A glutamate at the end of a β-strand stands out in this site on a cyanobacterial DUF2007 domain-containing protein: the starting nanobody reaches it from all three CDR loops.

Target sequence: MEQTHKIIEFPNLPLAVYREIAAHLRQLEGVSVDLIPQTSSEFDYYQSQIAGLSVSWTSDAETRVKQILDYYKNRY

Starting nanobody: QVQLVETGGGLVQAGGSLRLSCATSGFTVRTNIGGWYRQAPGKERELVASILRTGVTVYADSVKGRFTISRDNAKNTISLEMNSLKPDDTAVYYCNINPSVGGLDDNWGQGTQVTVSS

Structure prediction before any mutation:
């Protein structure tokens, strides 16, 4: 089963939204998601604690992964 | 038109070092996620390193501490410095740029061969 691994960035989304995206993706069979922490030494109270998502999927899940990512891309 | 050109591949002995470079045109590297992937014969292409728009870096566990991704906004290049090379690092290395925020639109180079002899 082929796997694809991508780093996905949504600028300035809060932690709760990143967790929501991850939860939707993780429900799909063959999908793995990790949150990438923001590691800047210059903390800003209004910046997201998450820099992006590390997402892996098998080819069978690609269409659904794209649909979920497109939904959030278009809302934020 | 978008073009990505990898250079710096070659043959090196285990323990040696190489520096890969990816010259980009049609994109500004400062405003895009950049990355390096590799594919060994008979294996799937895997993510090696990525640099996000914020400058945060991500590495595969197998290369952490040995490889360093960087970008040079003035030269519009993305680089991968590879130290302490192992035979398992032998692969074709591909430069990748994704201009889509929240999306999956990728641009790939042609690849450069890295061969690490024991």
């Amino acid at each position: 089963m082929e796997q694809t691994h991508k780093i996905i960035e949504f600028p300035n989304l809060p932690l709760a939204v990143y967790r929501e995206i991850a939860a939707h993706l993780r429900q799909l069979e063959g999908v793995s998601v990790d949150l990438i922490p923001q590691t800047s030494s210059e903390f800003d109270y209004y910046q997201s604690q998450i820099a992006g998502l590390s997402v892996s999927w098998t080819s069978d899940a690609e269409t659904r992964v794209k649909q979920i990512l497109d939904y959030y891309k278009n809302r934020y | 038109q978008v073009q990505l050109v990898e250079t710096g591949g070659g043959l090196v002995q285990a323990g040696g070092s190489l520096r890969l470079s990816c010259a980009t045109s049609g994109f500004t590297v400062r405003t895009n996620i950049g990355g390096w992937y590799r594919q060994a014969p008979g294996k799937e292409r895997e993510l090696v390193a990525s640099i996000l728009r914020t400058g945060v870096t991500v590495y595969a566990d197998s290369v952490k501490g040995r490889f360093t991704i960087s970008r040079d906004n003035a030269k519009n290049t993305i680089s991968l410095e590879m130290n302490s090379l192992k035979p398992d690092d032998t692969a074709v290395y591909y430069c990748n740029i994704n201009p889509s925020v929240g999306g999956l639109d990728d641009n790939w180079g042609q690849g450069t061969q890295v061969t690490v002899s024991s």

That glutamate is target E9. Before it runs the strand H5 to I8, with a helix bearing K66, L69, D70 and K73 nearby. Numbering is sequential along each chain, not by an antibody scheme. All structures and binding changes here are computed, and none has been checked by experiment. Each candidate mutates the nanobody and is compared with the parent sequence, the best design so far.

## Candidate 1

I33→M/V56→H likely makes a poorer binder than the parent sequence. In the parent, I33 in CDR1 rests on target E9 and V56 in CDR2 on target A51. The variant has no reliable pose, so we can only suspect that longer or more polar side chains fit these spots less well.

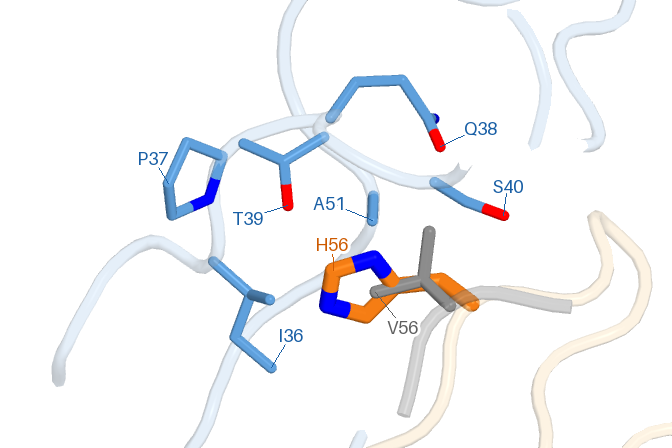
V56→H near target I36, Q38 and A51, with the old side chain gray, the new one orange and target residues blue. Only one of the repeated predictions is pictured each time, with dashes for its possible hydrogen bonds; a bond that most other predictions lack is treated as absent in the text.

## Candidate 2

For the R53→N/G102→W variant, predicted binding weakens. N53 in CDR2 still hydrogen-bonds to target E9 but cannot make arginine's salt bridge. W102 in CDR3 leans on target K73 and gives up glycine's backbone hydrogen bond to E9, while binder L104 loses target K6, I8 and W57. Either mutation could be responsible.

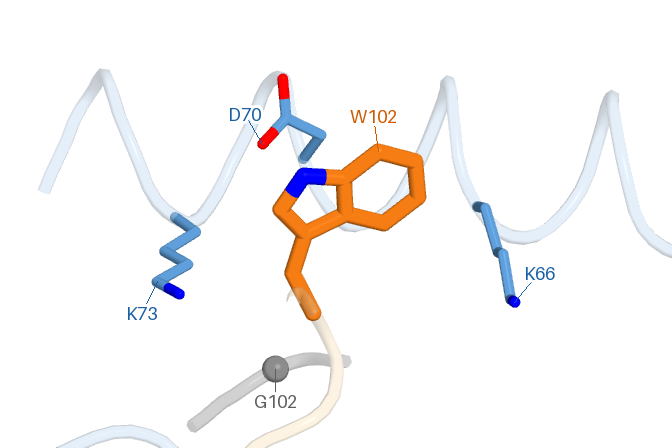
G102→W near target K66, D70 and K73, with the old binder laid onto the new pose.

## Candidate 3

I33→L/L104→Y/D106→Y is worth a look for its predicted effect: binding improves. L33 adds packing on target I7. In CDR3, Y104 leaves target I8 and W57 but keeps K66 and L69, and hydrogen-bonds to D70 and, through its backbone, to K6. Y106 trades a salt bridge with target K6 for a hydrogen bond to the I7 backbone, still packing on K6. Tyrosine plausibly suits this partly polar surface by pairing a broad ring with a hydroxyl. This becomes the parent sequence.

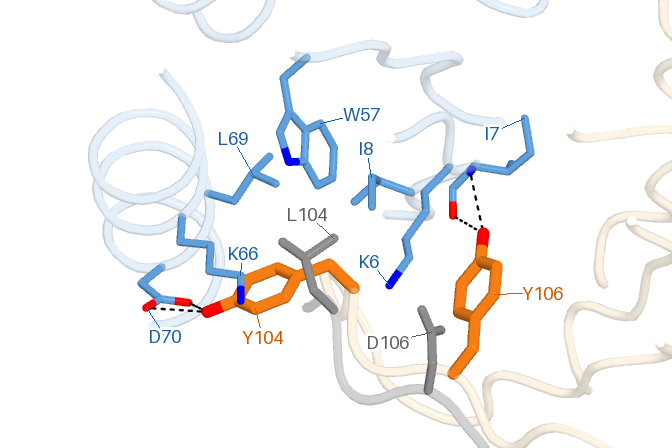
L104→Y/D106→Y beside target K6, I7, K66, L69 and D70.

## Candidate 4

L33→W/T54→N likely gives a far poorer binder. W33 touches the same target residues as leucine, I7 and E9. N54 in CDR2 keeps the hydrogen bond to target Q38 but loses threonine's packing there. Binder V56 also leaves Q38, and Y104 loses its backbone bond to target K6, suggesting that the whole fit shifts.

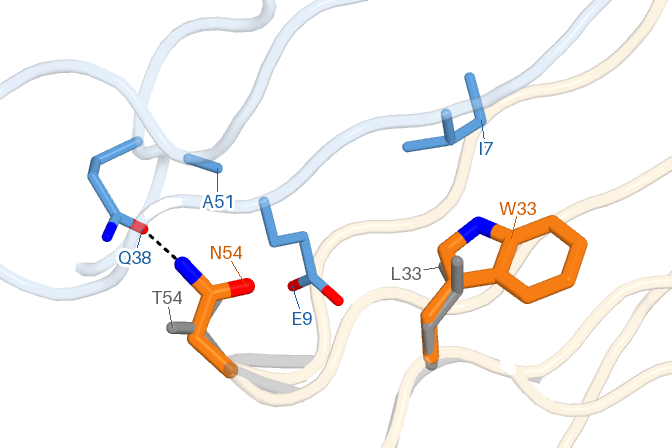
L33→W/T54→N near target I7, E9, Q38 and A51.

## Candidate 5

With G103→A, modelled binding weakens. This CDR3 glycine only grazes target I7 and I8, and alanine adds just a faint touch on target K73. The contacts do not explain the loss; the loop may need glycine's backbone freedom.

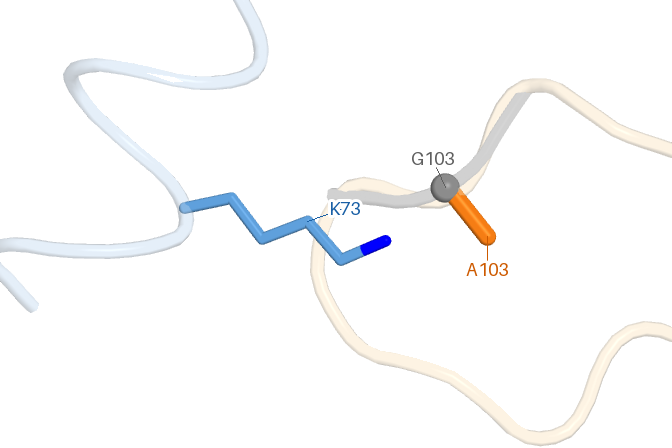
G103→A beside target K73.

## Candidate 6

L33→K/G102→D merits a look for its effect, a sharp fall in predicted binding. No dependable pose emerges. Lysine puts a charge where leucine packed on target I7, and aspartate brings a like charge toward target E9, so both are plausible causes.

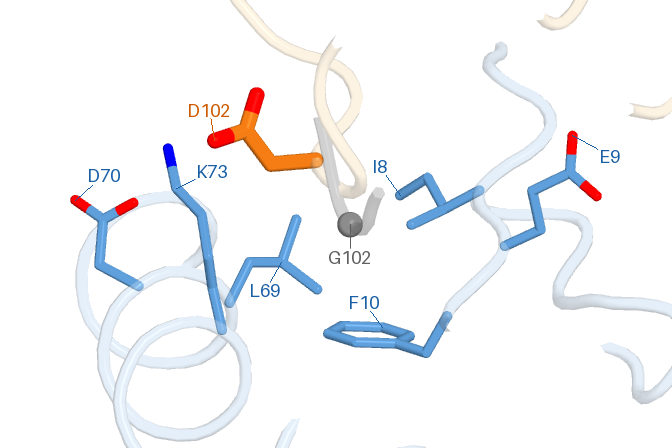
G102→D near target I8, E9, F10 and K73.

## Candidate 7

S50→T/G103→A is likely a poorer binder than the parent sequence. T50 in CDR2 packs on target I7, which serine only brushed, and binder D105 gains a salt bridge with target K66. A103 again makes only faint contact. The added contacts apparently do not offset a mutation already unfavorable alone.

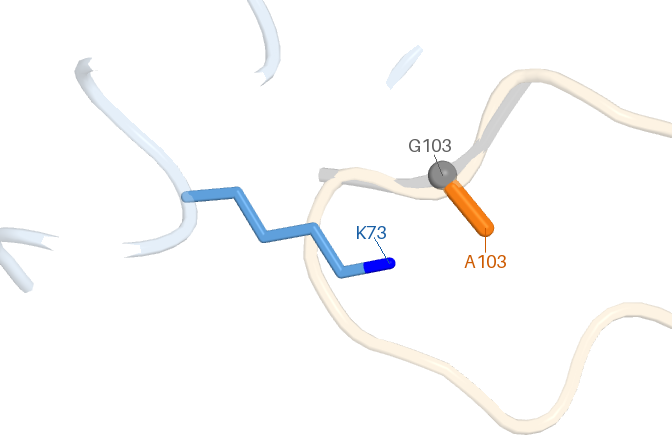
G103→A next to target K73.

## Candidate 8

For the S50→G/R53→P/G102→L variant, expected binding drops steeply. Its pose is uncertain. Proline removes both the arginine that pairs with target E9 and a backbone NH, while leucine may crowd the approach of position 102 to E9. Glycine at 50 gives up only a light touch on target I7.

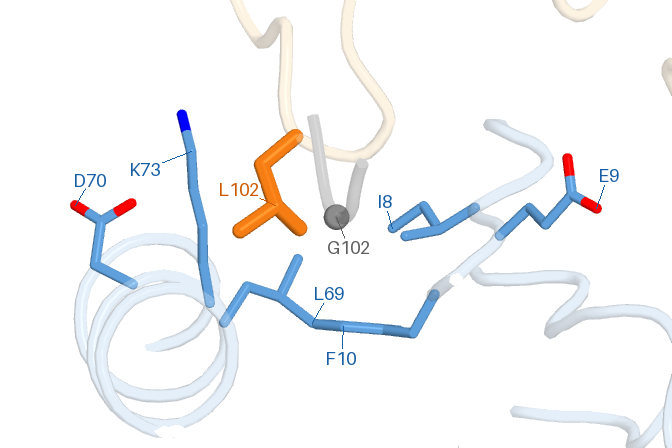
G102→L near target I8, E9, F10 and L69.

## Candidate 9

Y104→N/D105→R is worth examining for its predicted effect: binding is greatly impaired. The complex cannot be placed with confidence. Asparagine is probably too small to cover target K66, L69 and D70 as tyrosine did, and arginine adds positive charge near target K6, which D105 skimmed.

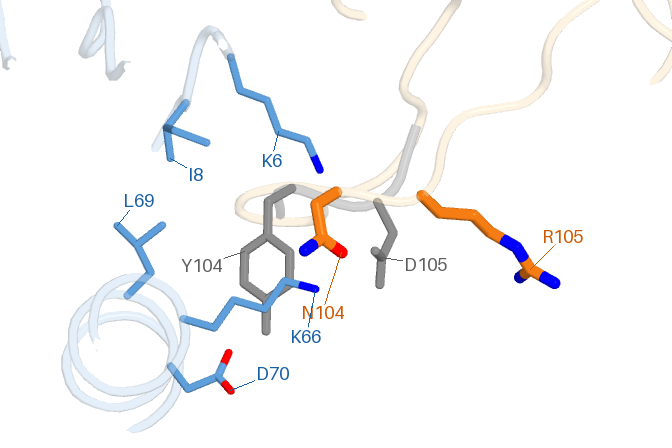
Y104→N/D105→R near target K6, K66, L69 and D70.

## Candidate 10

Y104→L/Y106→D likely yields a poorer binder. These reversions restore leucine's packing on target I8 and W57 and aspartate's salt bridge with target K6, but remove the hydrogen bonds to D70, K6 and I7 made by the tyrosine residues. Since L33 stays, the comparison supports the tyrosines as a pair, without separating them.

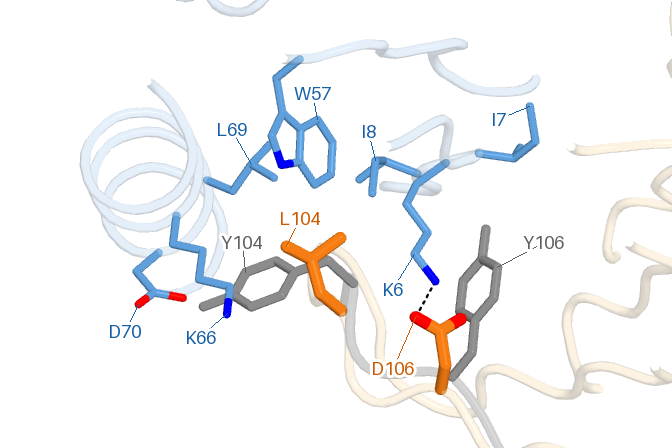
Y104→L/Y106→D beside target K6, I8, W57 and D70.

## Candidate 11

For S50→L/G102→P, computed binding falls sharply. No trustworthy pose is found. Proline stiffens the backbone and lacks an NH where glycine bonded to target E9, and leucine may be too large beside target I7.

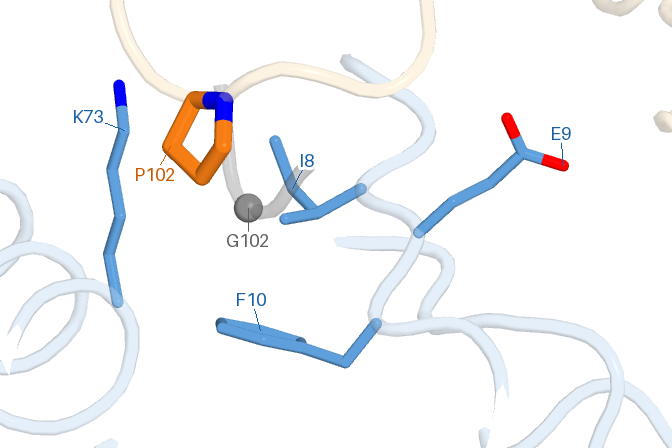
G102→P near target I8, E9 and F10, with the variant laid onto the earlier design's pose.

## Candidate 12

P99→L is worth a look for its predicted effect: binding improves. Neither residue at this CDR3 position makes lasting contact with the target, so the contacts offer no explanation. Releasing proline's constraint may help the loop settle. L99 joins the parent sequence.

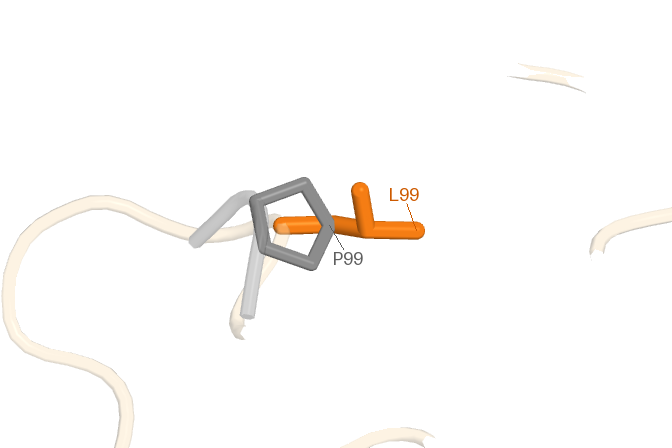
P99→L, with no target residue close enough to be drawn.

## Candidate 13

L52→Y/S100→E/G102→M is likely a far poorer binder. In the parent, L52 in CDR2 nestles among target I7, E9, I36 and A51, where tyrosine may not fit. S100 only grazes target K73, and G102 holds the backbone bond to E9. With the new pose unresolved, no single cause can be named.

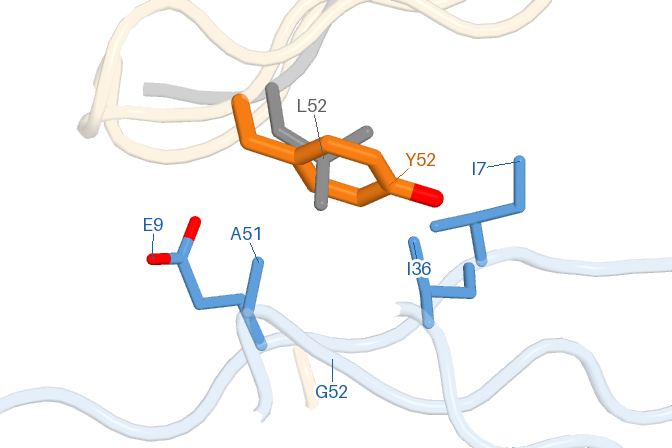
L52→Y among target I7, E9, I36 and A51.

## Candidate 14

For the G102→Q/D105→S variant, predicted binding shrinks greatly. Again there is no reliable pose. D105 hardly contacts target K6, so suspicion falls more on losing the glycine that meets target E9, though that remains an inference.

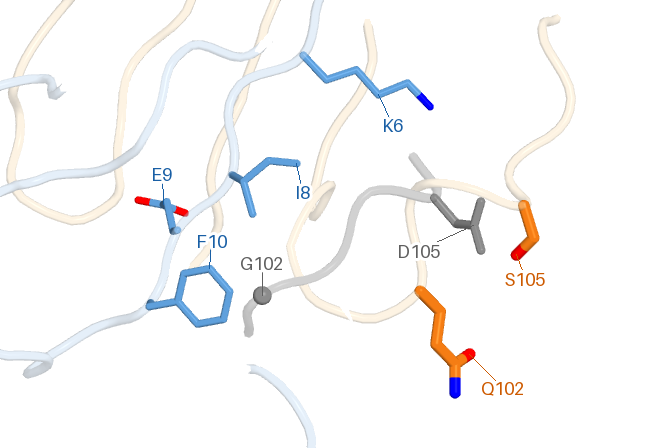
G102→Q/D105→S near target K6, I8 and E9, with the variant laid onto the earlier design's pose.

## Candidate 15

L52→I/R53→Y/T54→V merits a look for its effect, a large loss of modelled binding. The pose is undetermined. Isoleucine branches closer to the backbone than leucine, tyrosine removes the positive charge near target E9 and P11, and valine lacks a hydroxyl for hydrogen bonding to target Q38. Any of these could contribute.

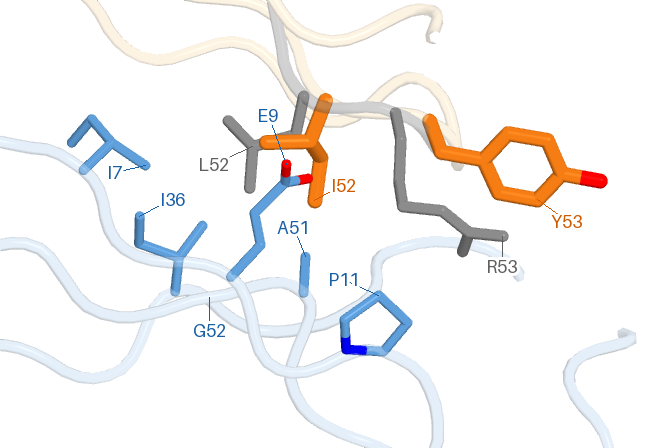
L52→I/R53→Y near target I7, E9, P11 and A51, with the variant laid onto the earlier design's pose.

## Candidate 16

G34→M/V101→P likely makes a better binder than the parent sequence. Position 34 in CDR1 has no persistent target contact before or after, and P101 in CDR3 rests on target P11 as valine did. Binder L33, E44 and L52 even lose packing on target E9, Q3 and I36, respectively. Contacts do not account for the gain; methionine might support the fold, or proline might steady the loop. Both mutations are carried forward.

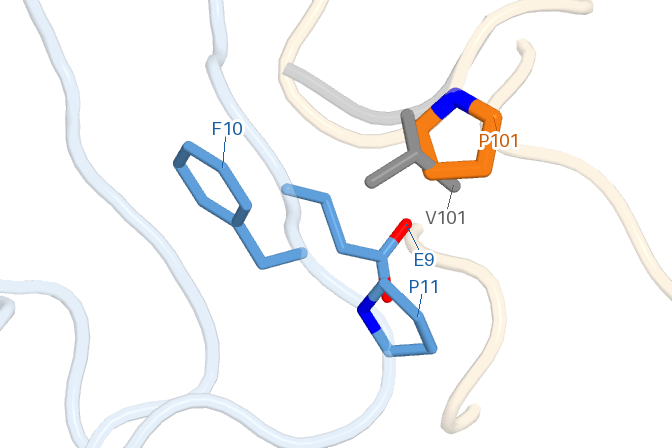
V101→P beside target E9, F10 and P11.

## Candidate 17

For the L52→I/R53→A/G103→R variant, expected binding drops steeply. No convincing pose remains. Isoleucine reshapes the contact with target I7 and A51, alanine removes the long side chain lying on target P11, and arginine places bulk and positive charge near target K73, at a position where even alanine was unfavorable.

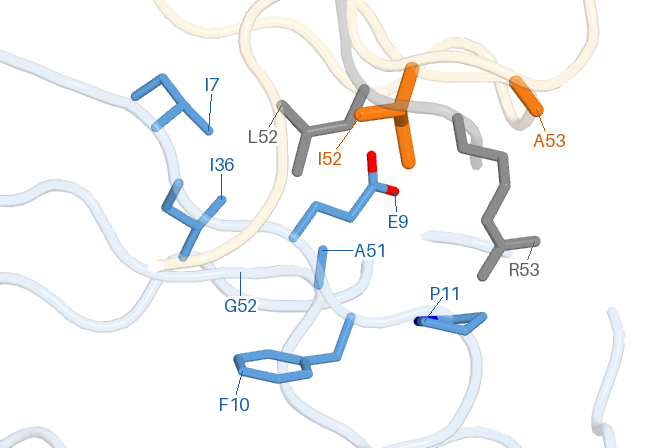
L52→I/R53→A near target I7, E9, P11 and A51, with the variant laid onto the earlier design's pose.

## What the target wants

The best design is candidate 16, carrying I33→L/G34→M/P99→L/V101→P/L104→Y/D106→Y. It has a confidently modelled interface and is predicted to bind far better than the starting nanobody.

Final sequence: QVQLVETGGGLVQAGGSLRLSCATSGFTVRTNLMGWYRQAPGKERELVASILRTGVTVYADSVKGRFTISRDNAKNTISLEMNSLKPDDTAVYYCNINLSPGGYDYNWGQGTQVTVSS

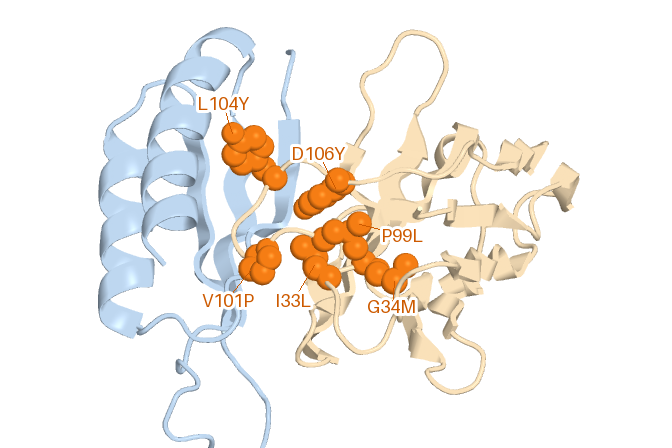
The final complex, with the target pale blue, the binder pale orange and side chains that differ from the start as orange spheres.

The predictions favor a binder that hydrogen-bonds along the target's strand and the loop after it. Binder R53 and G102 hold target E9 through their backbones, Y106 bonds to the backbone of target I7, and framework Y37 to that of target H5. Y104 links target K6 to the helix at K66, L69 and D70, and the two CDR3 tyrosines together outperform leucine and aspartate.

Around these bonds, the models favor moderately sized nonpolar side chains: binder L33, L47 and L52 on target I7, V56 on A51, V58 on I36 and P101 on P11, with the small, polar T54 at target Q38. Leucine at binder position 99 is preferred to proline despite making no steady contact.

The predictions disfavor replacing binder G103. Every candidate that replaces G102, L52, R53 or T54, or puts methionine, tryptophan or lysine at 33, also fares worse, although those mutations always come with others and their individual costs remain uncertain.